Q: How does a small protein grip a face of beta strands where greasy side chains lie among serines, threonines, asparagines and an aspartate? That is the problem posed by this MmpS family transport accessory protein from Bacteroidota.

Target: MKTMNLLKTGISFMTFALLLSCSKDDANSNDNASTPTDSRNVKYEVSGTATGTFDVTYITGSSSGSNAVPSALPWTKEIVAPNGFFAPTINASVFGATPGKTLTAKIYVGGVVKKEQTEIVQSNGMAIIGGLQYSLK

Starting design, a 90-residue minibinder: SSSFIEVRIIWPPGGNKPSIGKSVEERAKIVREAAEEVKKELGVEITVEIEGDDVVATVKAKSSLQFFKVAQKLREKTGYEFVRVAPPPQ

A: It has to cover the nonpolar groups without stranding the polar ones. The starting design lays its second helix over the target's Phe95 and Asp55, sets strand residues against the target's Met126 and Ile128, and reaches the region around the target's Ile59 with loops. All structures and effects here are computed, with none measured in an experiment. Each variant is compared with the working design, the best one so far.

Q: The binder's Ser64, in the second helix, lies against the target's Phe95 and Met126 and hydrogen bonds to the backbone of Gly96. What does Ser64 to Tyr do?

A: It is predicted to destabilize the complex severely, leaving no reliable binding arrangement. Serine is small enough to hydrogen bond at close quarters, and a bulky ring probably cannot fit there.

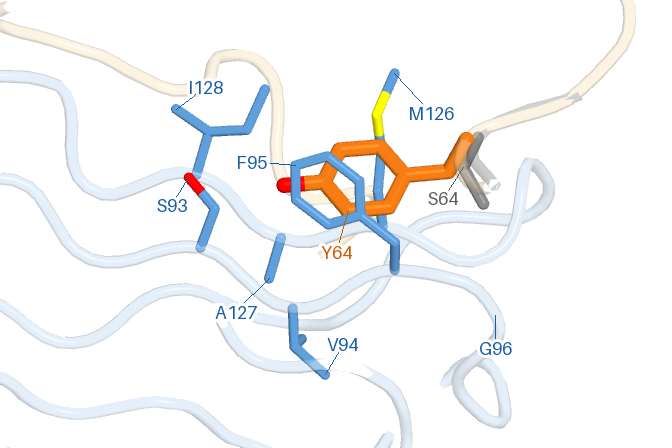
Ser64 to Tyr near the target's Phe95, Gly96 and Met126, with the old side chain gray, the new one orange and target residues blue. Dashes in these pictures mark polar contacts in a single prediction; some don't hold up in repeat predictions, and the text doesn't count them.

Q: What about Ser64 to Val, together with Ile5 to Tyr and Glu81 to Ser? The binder's Ile5, on the first strand, rests on the target's Asn124 and Met126, while its Glu81 grazes Thr57 and Asn67.

A: This variant is predicted to diminish binding greatly, and it finds no dependable placement. Valine lacks serine's hydroxyl, which may matter, but the three mutations cannot be judged separately.

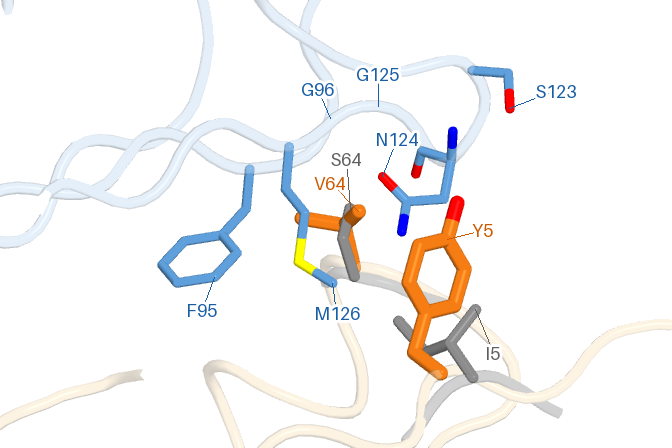
Ser64 to Val and Ile5 to Tyr near the target's Phe95, Gly96, Asn124 and Met126.

Q: Ala86, on the binder's fourth strand, only brushes the target's Ile128. How does Ala86 to His fare?

A: The complex is predicted to be strongly destabilized, with no clear docking position. So light a contact explains little, though there may be no room for a polar ring.

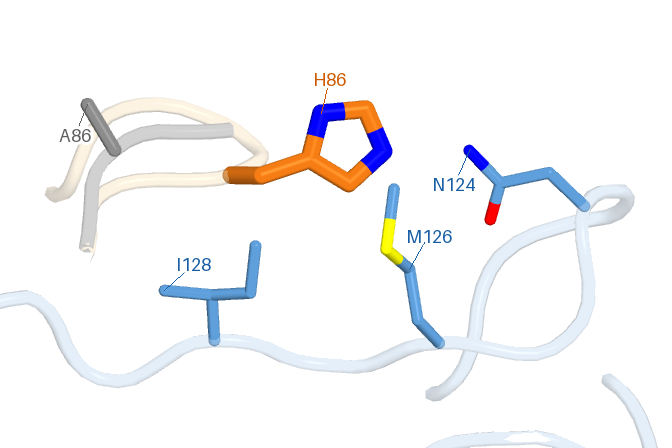
Ala86 to His beside the target's Asn124, Met126 and Ile128.

Q: And Lys17 to Asp, in a binder loop that just reaches the target's Ser63?

A: Reversing that charge is predicted to diminish binding sharply, and the binder's position becomes uncertain. The faint original contact does not account for this.

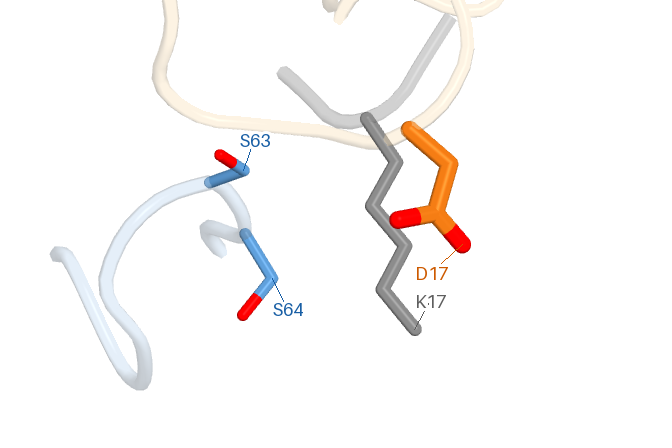
Lys17 to Asp near the target's Ser63 and Ser64.

Q: The binder's Arg75, in the second helix, forms a salt bridge with the target's Asp55. What happens with Arg75 to Tyr?

A: The mutation is predicted to destabilize the complex greatly, and no trustworthy arrangement emerges. Tyrosine can donate a hydrogen bond but has no positive charge, the likely shortcoming opposite a carboxylate.

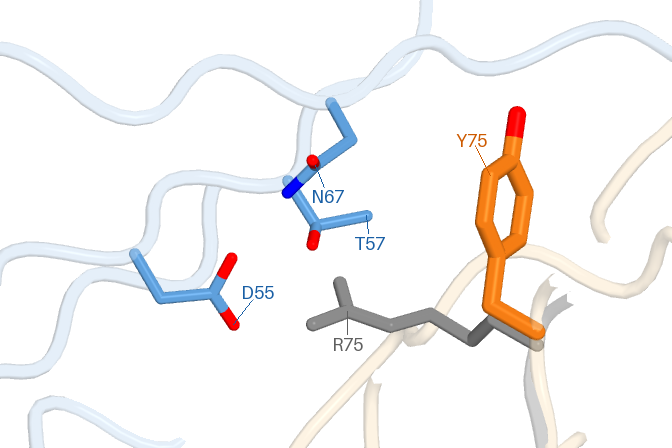
Arg75 to Tyr near the target's Asp55, Thr57 and Asn67.

Q: Take Gly15 to Glu, Phe67 to Leu and Val83 to Arg together. The binder's Gly15 makes a backbone hydrogen bond with the target's Gly65, its Phe67 leans on Phe95, and its Val83 skims Thr57 and Asn91.

A: Together they are predicted to diminish binding drastically, with no settled placement. A side chain replacing glycine could disturb the backbone pairing, but the lost ring or the bulky arginine could equally be responsible.

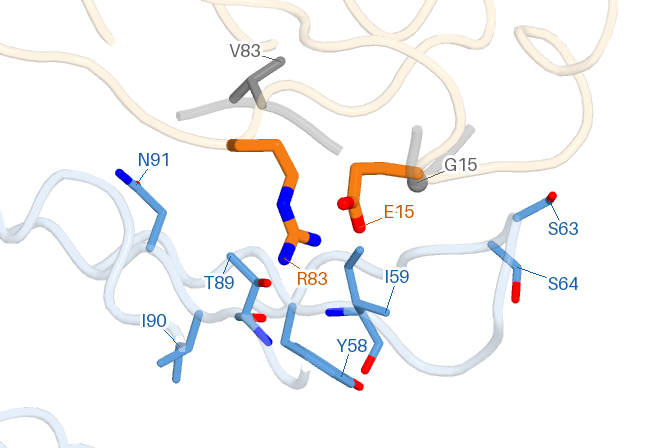
Val83 to Arg and Gly15 to Glu near the target's Ile59, Ser63 and Asn91.

Q: Leu65, in the binder's second helix, covers the target's Phe95 and Gly96. What of Leu65 to Asn?

A: It is predicted to destabilize the complex markedly, and the docking is no longer convincing. An amide is presumably a poor substitute for hydrocarbon against a phenyl ring.

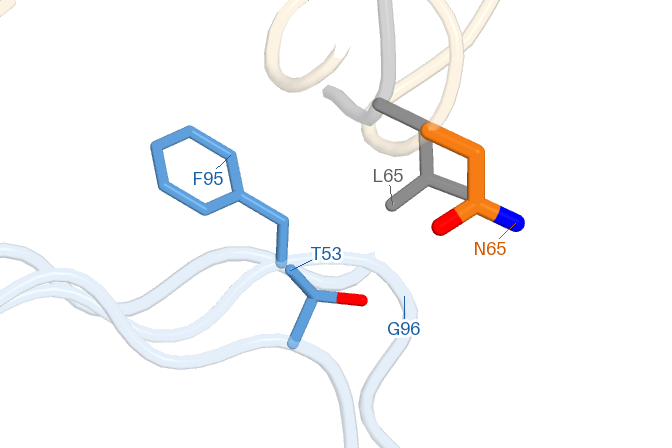
Leu65 to Asn by the target's Thr53, Phe95 and Gly96.

Q: And Leu65 to Ala, against those same residues?

A: This too is predicted to diminish binding greatly, without a reliable arrangement. Alanine is nonpolar but short, so the two variants suggest that the position needs both greasiness and reach.

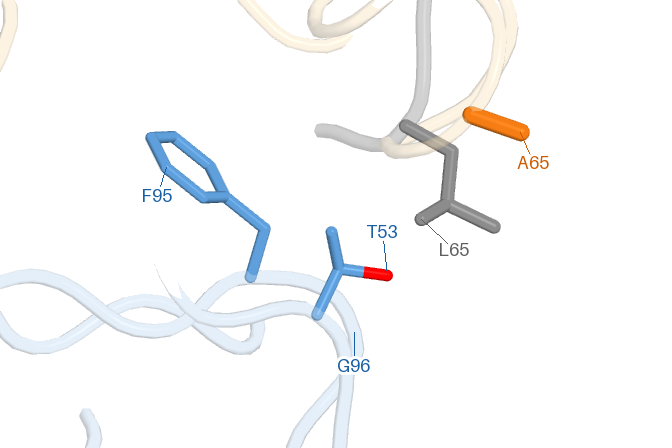
Leu65 to Ala by the target's Thr53, Phe95 and Gly96.

Q: Returning to the binder's partner for the target's Asp55, what does Arg75 to Asn do?

A: The complex is predicted to be heavily destabilized, and the binder has no definite position. Asparagine, like tyrosine, is neutral, which again points to the lost charge.

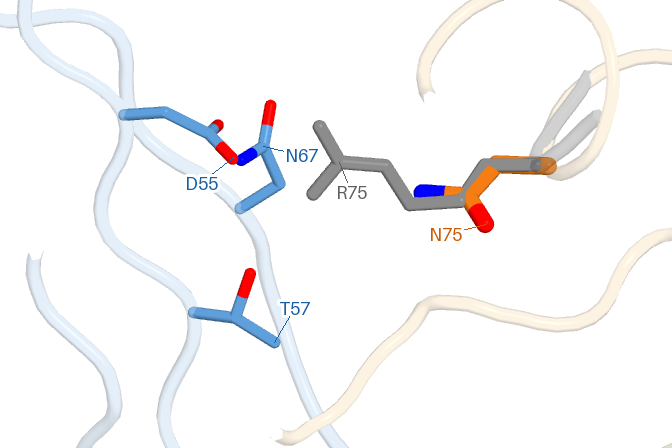
Arg75 to Asn near the target's Asp55, Thr57 and Asn67.

Q: Pro87, in the loop after the binder's fourth strand, makes glancing contact with the target's Ile128. How about Pro87 to Asn?

A: That is predicted to boost binding greatly, and it enters the working design. Asn87 lightly touches the target's Met126 and Ile128, the binder shifts, and its Ile20 no longer rests on the target's Ser63. These contacts hardly explain the gain. Removing proline's ring may free the backbone to settle better.

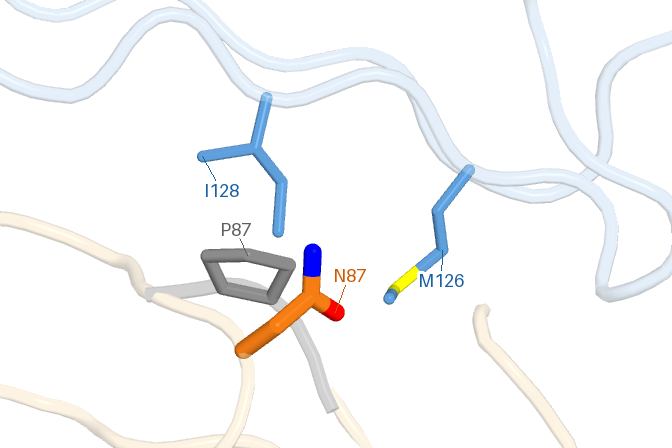
Pro87 to Asn beside the target's Met126 and Ile128.

Q: Arg84, on the binder's fourth strand, now lies against the target's Asn91 and Gly130. What does Arg84 to Tyr bring?

A: It is predicted to destabilize the complex severely, leaving no credible placement. Arginine's flexible chain and polar tip may follow this surface in a way that a rigid ring cannot.

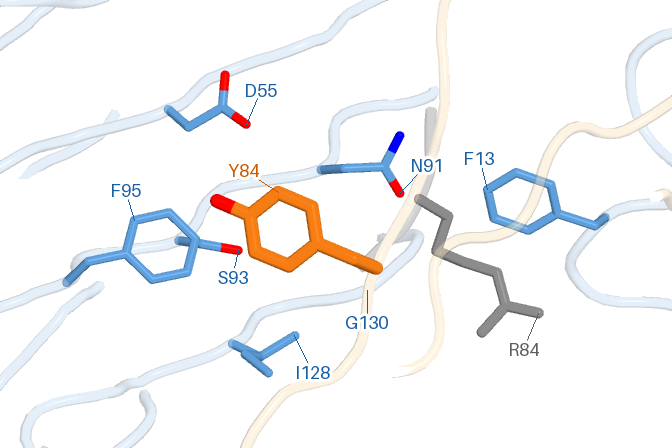
Arg84 to Tyr near the target's Asn91, Ile128 and Gly130.

Q: The binder's loop residue Phe82 spreads over the target's Thr57, Tyr58, Ile59 and Gly65. What follows from Phe82 to Ala?

A: Binding is predicted to diminish steeply, and the docking becomes unreliable. A methyl group probably leaves bare most of the surface that the ring covers.

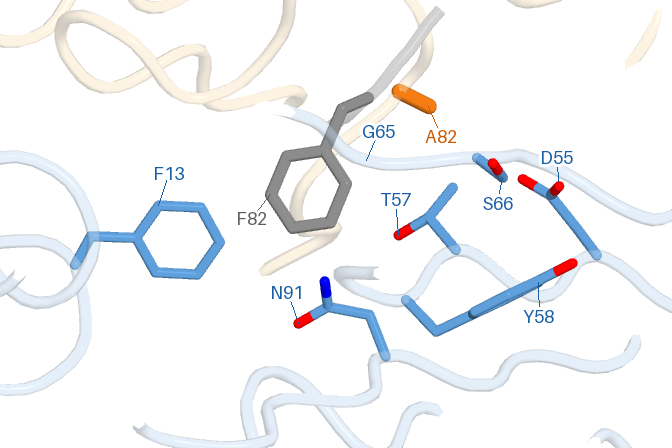
Phe82 to Ala near the target's Thr57, Tyr58 and Gly65.

Q: Phe68, in the binder's second helix, contacts the target's Thr53, Asp55, Val69 and Phe95. What about Phe68 to His?

A: The swap is predicted to destabilize the complex greatly. His68 loses Val69 but keeps the others and hydrogen bonds to Asp55, while the binder's Ile20 returns to the target's Ser63. The new bond apparently does not repay the cost of putting a smaller, more polar ring beside Phe95.

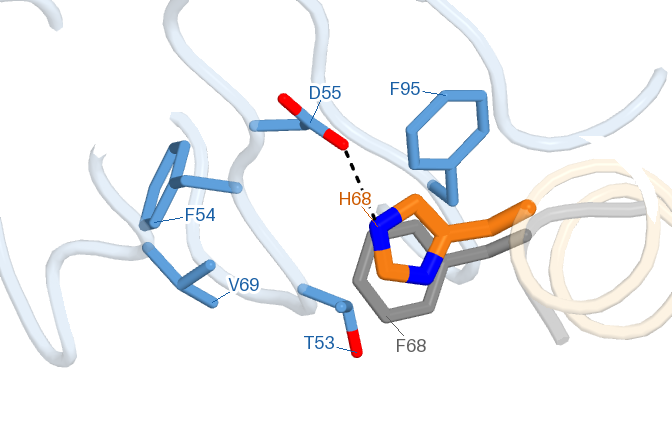
Phe68 to His among the target's Thr53, Asp55, Val69 and Phe95.

Q: Consider Gly14 to Ala, Glu81 to Asn and Phe82 to Tyr, all in binder loops. Gly14 has no consistent contact, Glu81 grazes the target's Thr57 and Asn67, and Phe82 covers the patch around the target's Ile59.

A: The set is predicted to stabilize the complex strongly, and all three join Asn87 in the working design. Tyr82 keeps the ring's contacts and adds a hydrogen bond to the target's Asn91. Asn81 grazes the same residues as before, and Ala14 brushes the target's Ser63. The added bond is a plausible cause, but no variant isolates it.

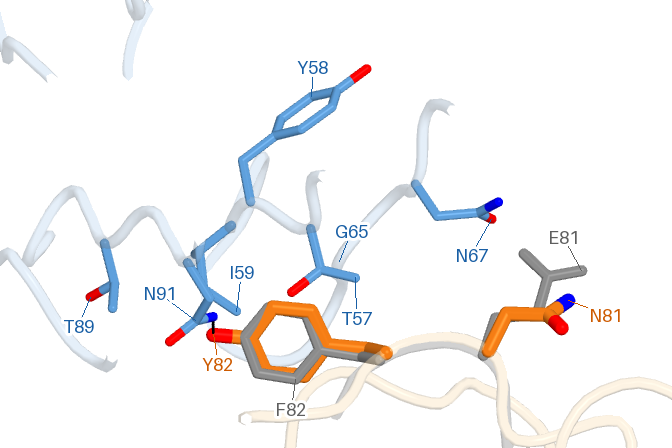
Phe82 to Tyr and Glu81 to Asn near the target's Thr57, Ile59, Asn67 and Asn91.

Q: What about Gly15 to Asn, Tyr82 to Leu and Ala86 to Tyr? The binder's Gly15 now pairs with the backbone of the target's Ser63 and Gly65, Tyr82 makes the contacts just described, and Ala86 brushes the target's Ile128.

A: The combination is predicted to diminish binding greatly, and no stable placement is found. Leucine gives up both ring and hydroxyl, and enlarging Ala86 is already unfavorable with histidine, but the blame cannot be divided.

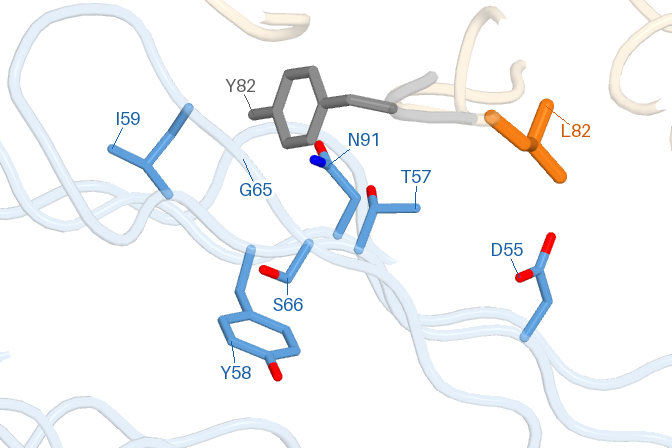
Tyr82 to Leu near the target's Thr57, Tyr58, Ile59 and Asn91.

Q: The binder's Arg75 still pairs with the target's Asp55. How does Arg75 to Tyr fare in the present working design?

A: Here as well it is predicted to destabilize the complex greatly. This time an arrangement is discernible, with Tyr75 hydrogen bonding to Asp55 and the binder's Phe68 touching the target's Val69. However, the target's Asn91 loses its bond to Tyr82 and its contact with Arg84. A neutral hydrogen bond seems an inadequate replacement for the salt bridge.

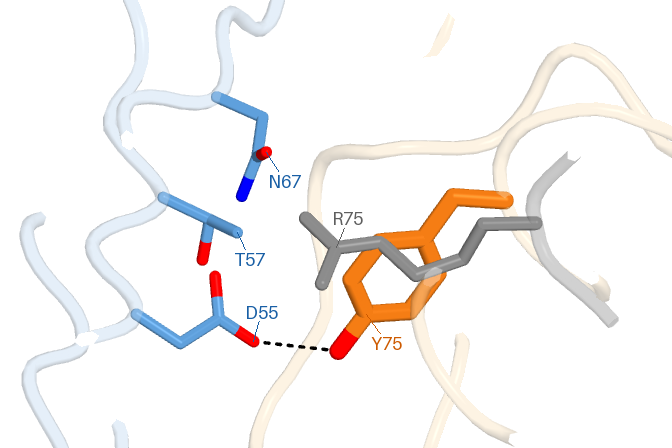
Arg75 to Tyr with the target's Asp55, Thr57 and Asn67.

Q: Val85, on the binder's fourth strand, sits against the target's Ile128. What does Val85 to Phe do?

A: It is predicted to boost binding clearly, and the working design takes it on. Phe85 keeps Ile128 and extends to the target's Asp55 and Phe95. The ring probably fills space that valine leaves open.

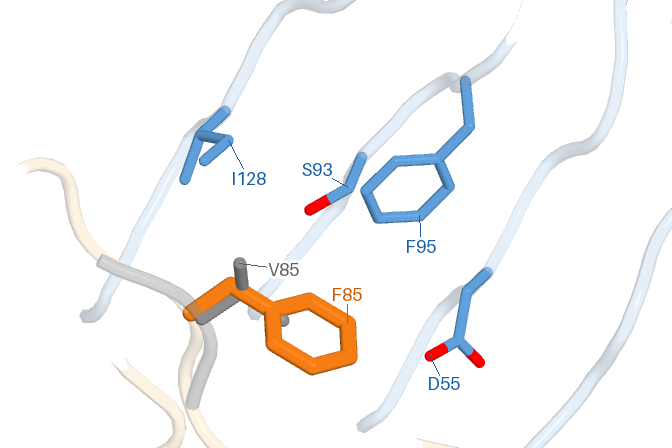
Val85 to Phe among the target's Asp55, Ser93, Phe95 and Ile128.

Q: And Ile20 to Ala, Ser64 to Tyr and Arg84 to Leu? The binder's Ile20 scarcely reaches the target's Ser63, its Ser64 bonds to Gly96 beside Phe95 and Met126, and its Arg84 lies on Asn91 and Gly130.

A: These are predicted to destabilize the complex severely, with no dependable docking. Tyrosine at binder position 64 is harmful alone in the starting design and may suffice here, though the other mutations could contribute.

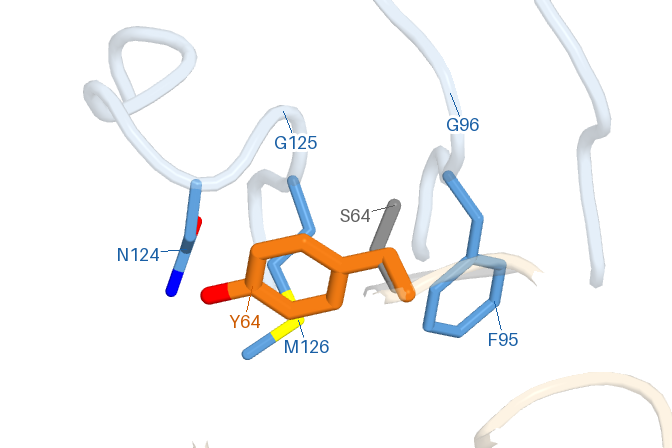
Ser64 to Tyr near the target's Phe95, Gly96 and Met126.

Q: Which design comes out best overall?

A: The one carrying Gly14 to Ala, Glu81 to Asn, Phe82 to Tyr, Val85 to Phe and Pro87 to Asn. It is predicted to stabilize the complex greatly relative to the start, and its interface is modelled with confidence.

Final design: SSSFIEVRIIWPPAGNKPSIGKSVEERAKIVREAAEEVKKELGVEITVEIEGDDVVATVKAKSSLQFFKVAQKLREKTGYNYVRFANPPQ

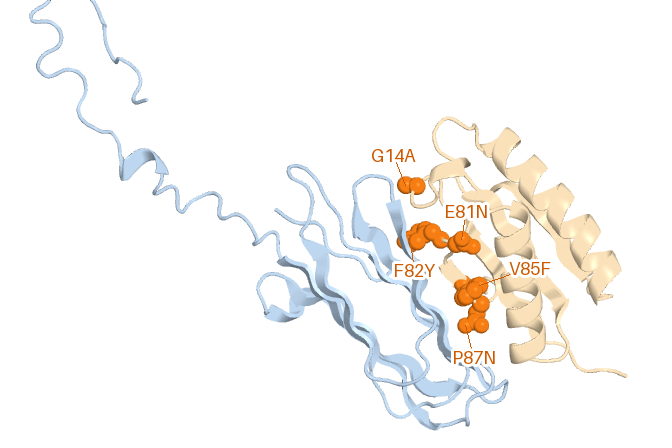
The whole final complex, with the target pale blue, the binder pale orange and the side chains that differ from the start as orange spheres.

Q: What does this target want from a binder?

A: The predictions favor generous nonpolar cover around the target's Phe95 and Ile128, supplied by the binder's Leu65, Phe68 and Phe85, with Phe67 alongside. They favor arginine at binder position 75 opposite the target's Asp55, and a small hydrogen-bonding serine at 64 beside the target's Gly96. Binder position 82 suits an aromatic ring over the target's Thr57 to Ile59, and tyrosine there can also reach Asn91.

Asparagine is preferred to proline at binder position 87, and Arg84, Ala86 and Lys17 are best left in place. The binder's Ile5 and Val7 against the target's Met126, and its Gly15 against the target's backbone, persist in the final design but have no individual test.

The predictions argue against bulk at binder positions 64 and 86, against shrinking 65 or 82, against polar replacements at 65 or 68, and against trading the salt bridge for a neutral hydrogen bond.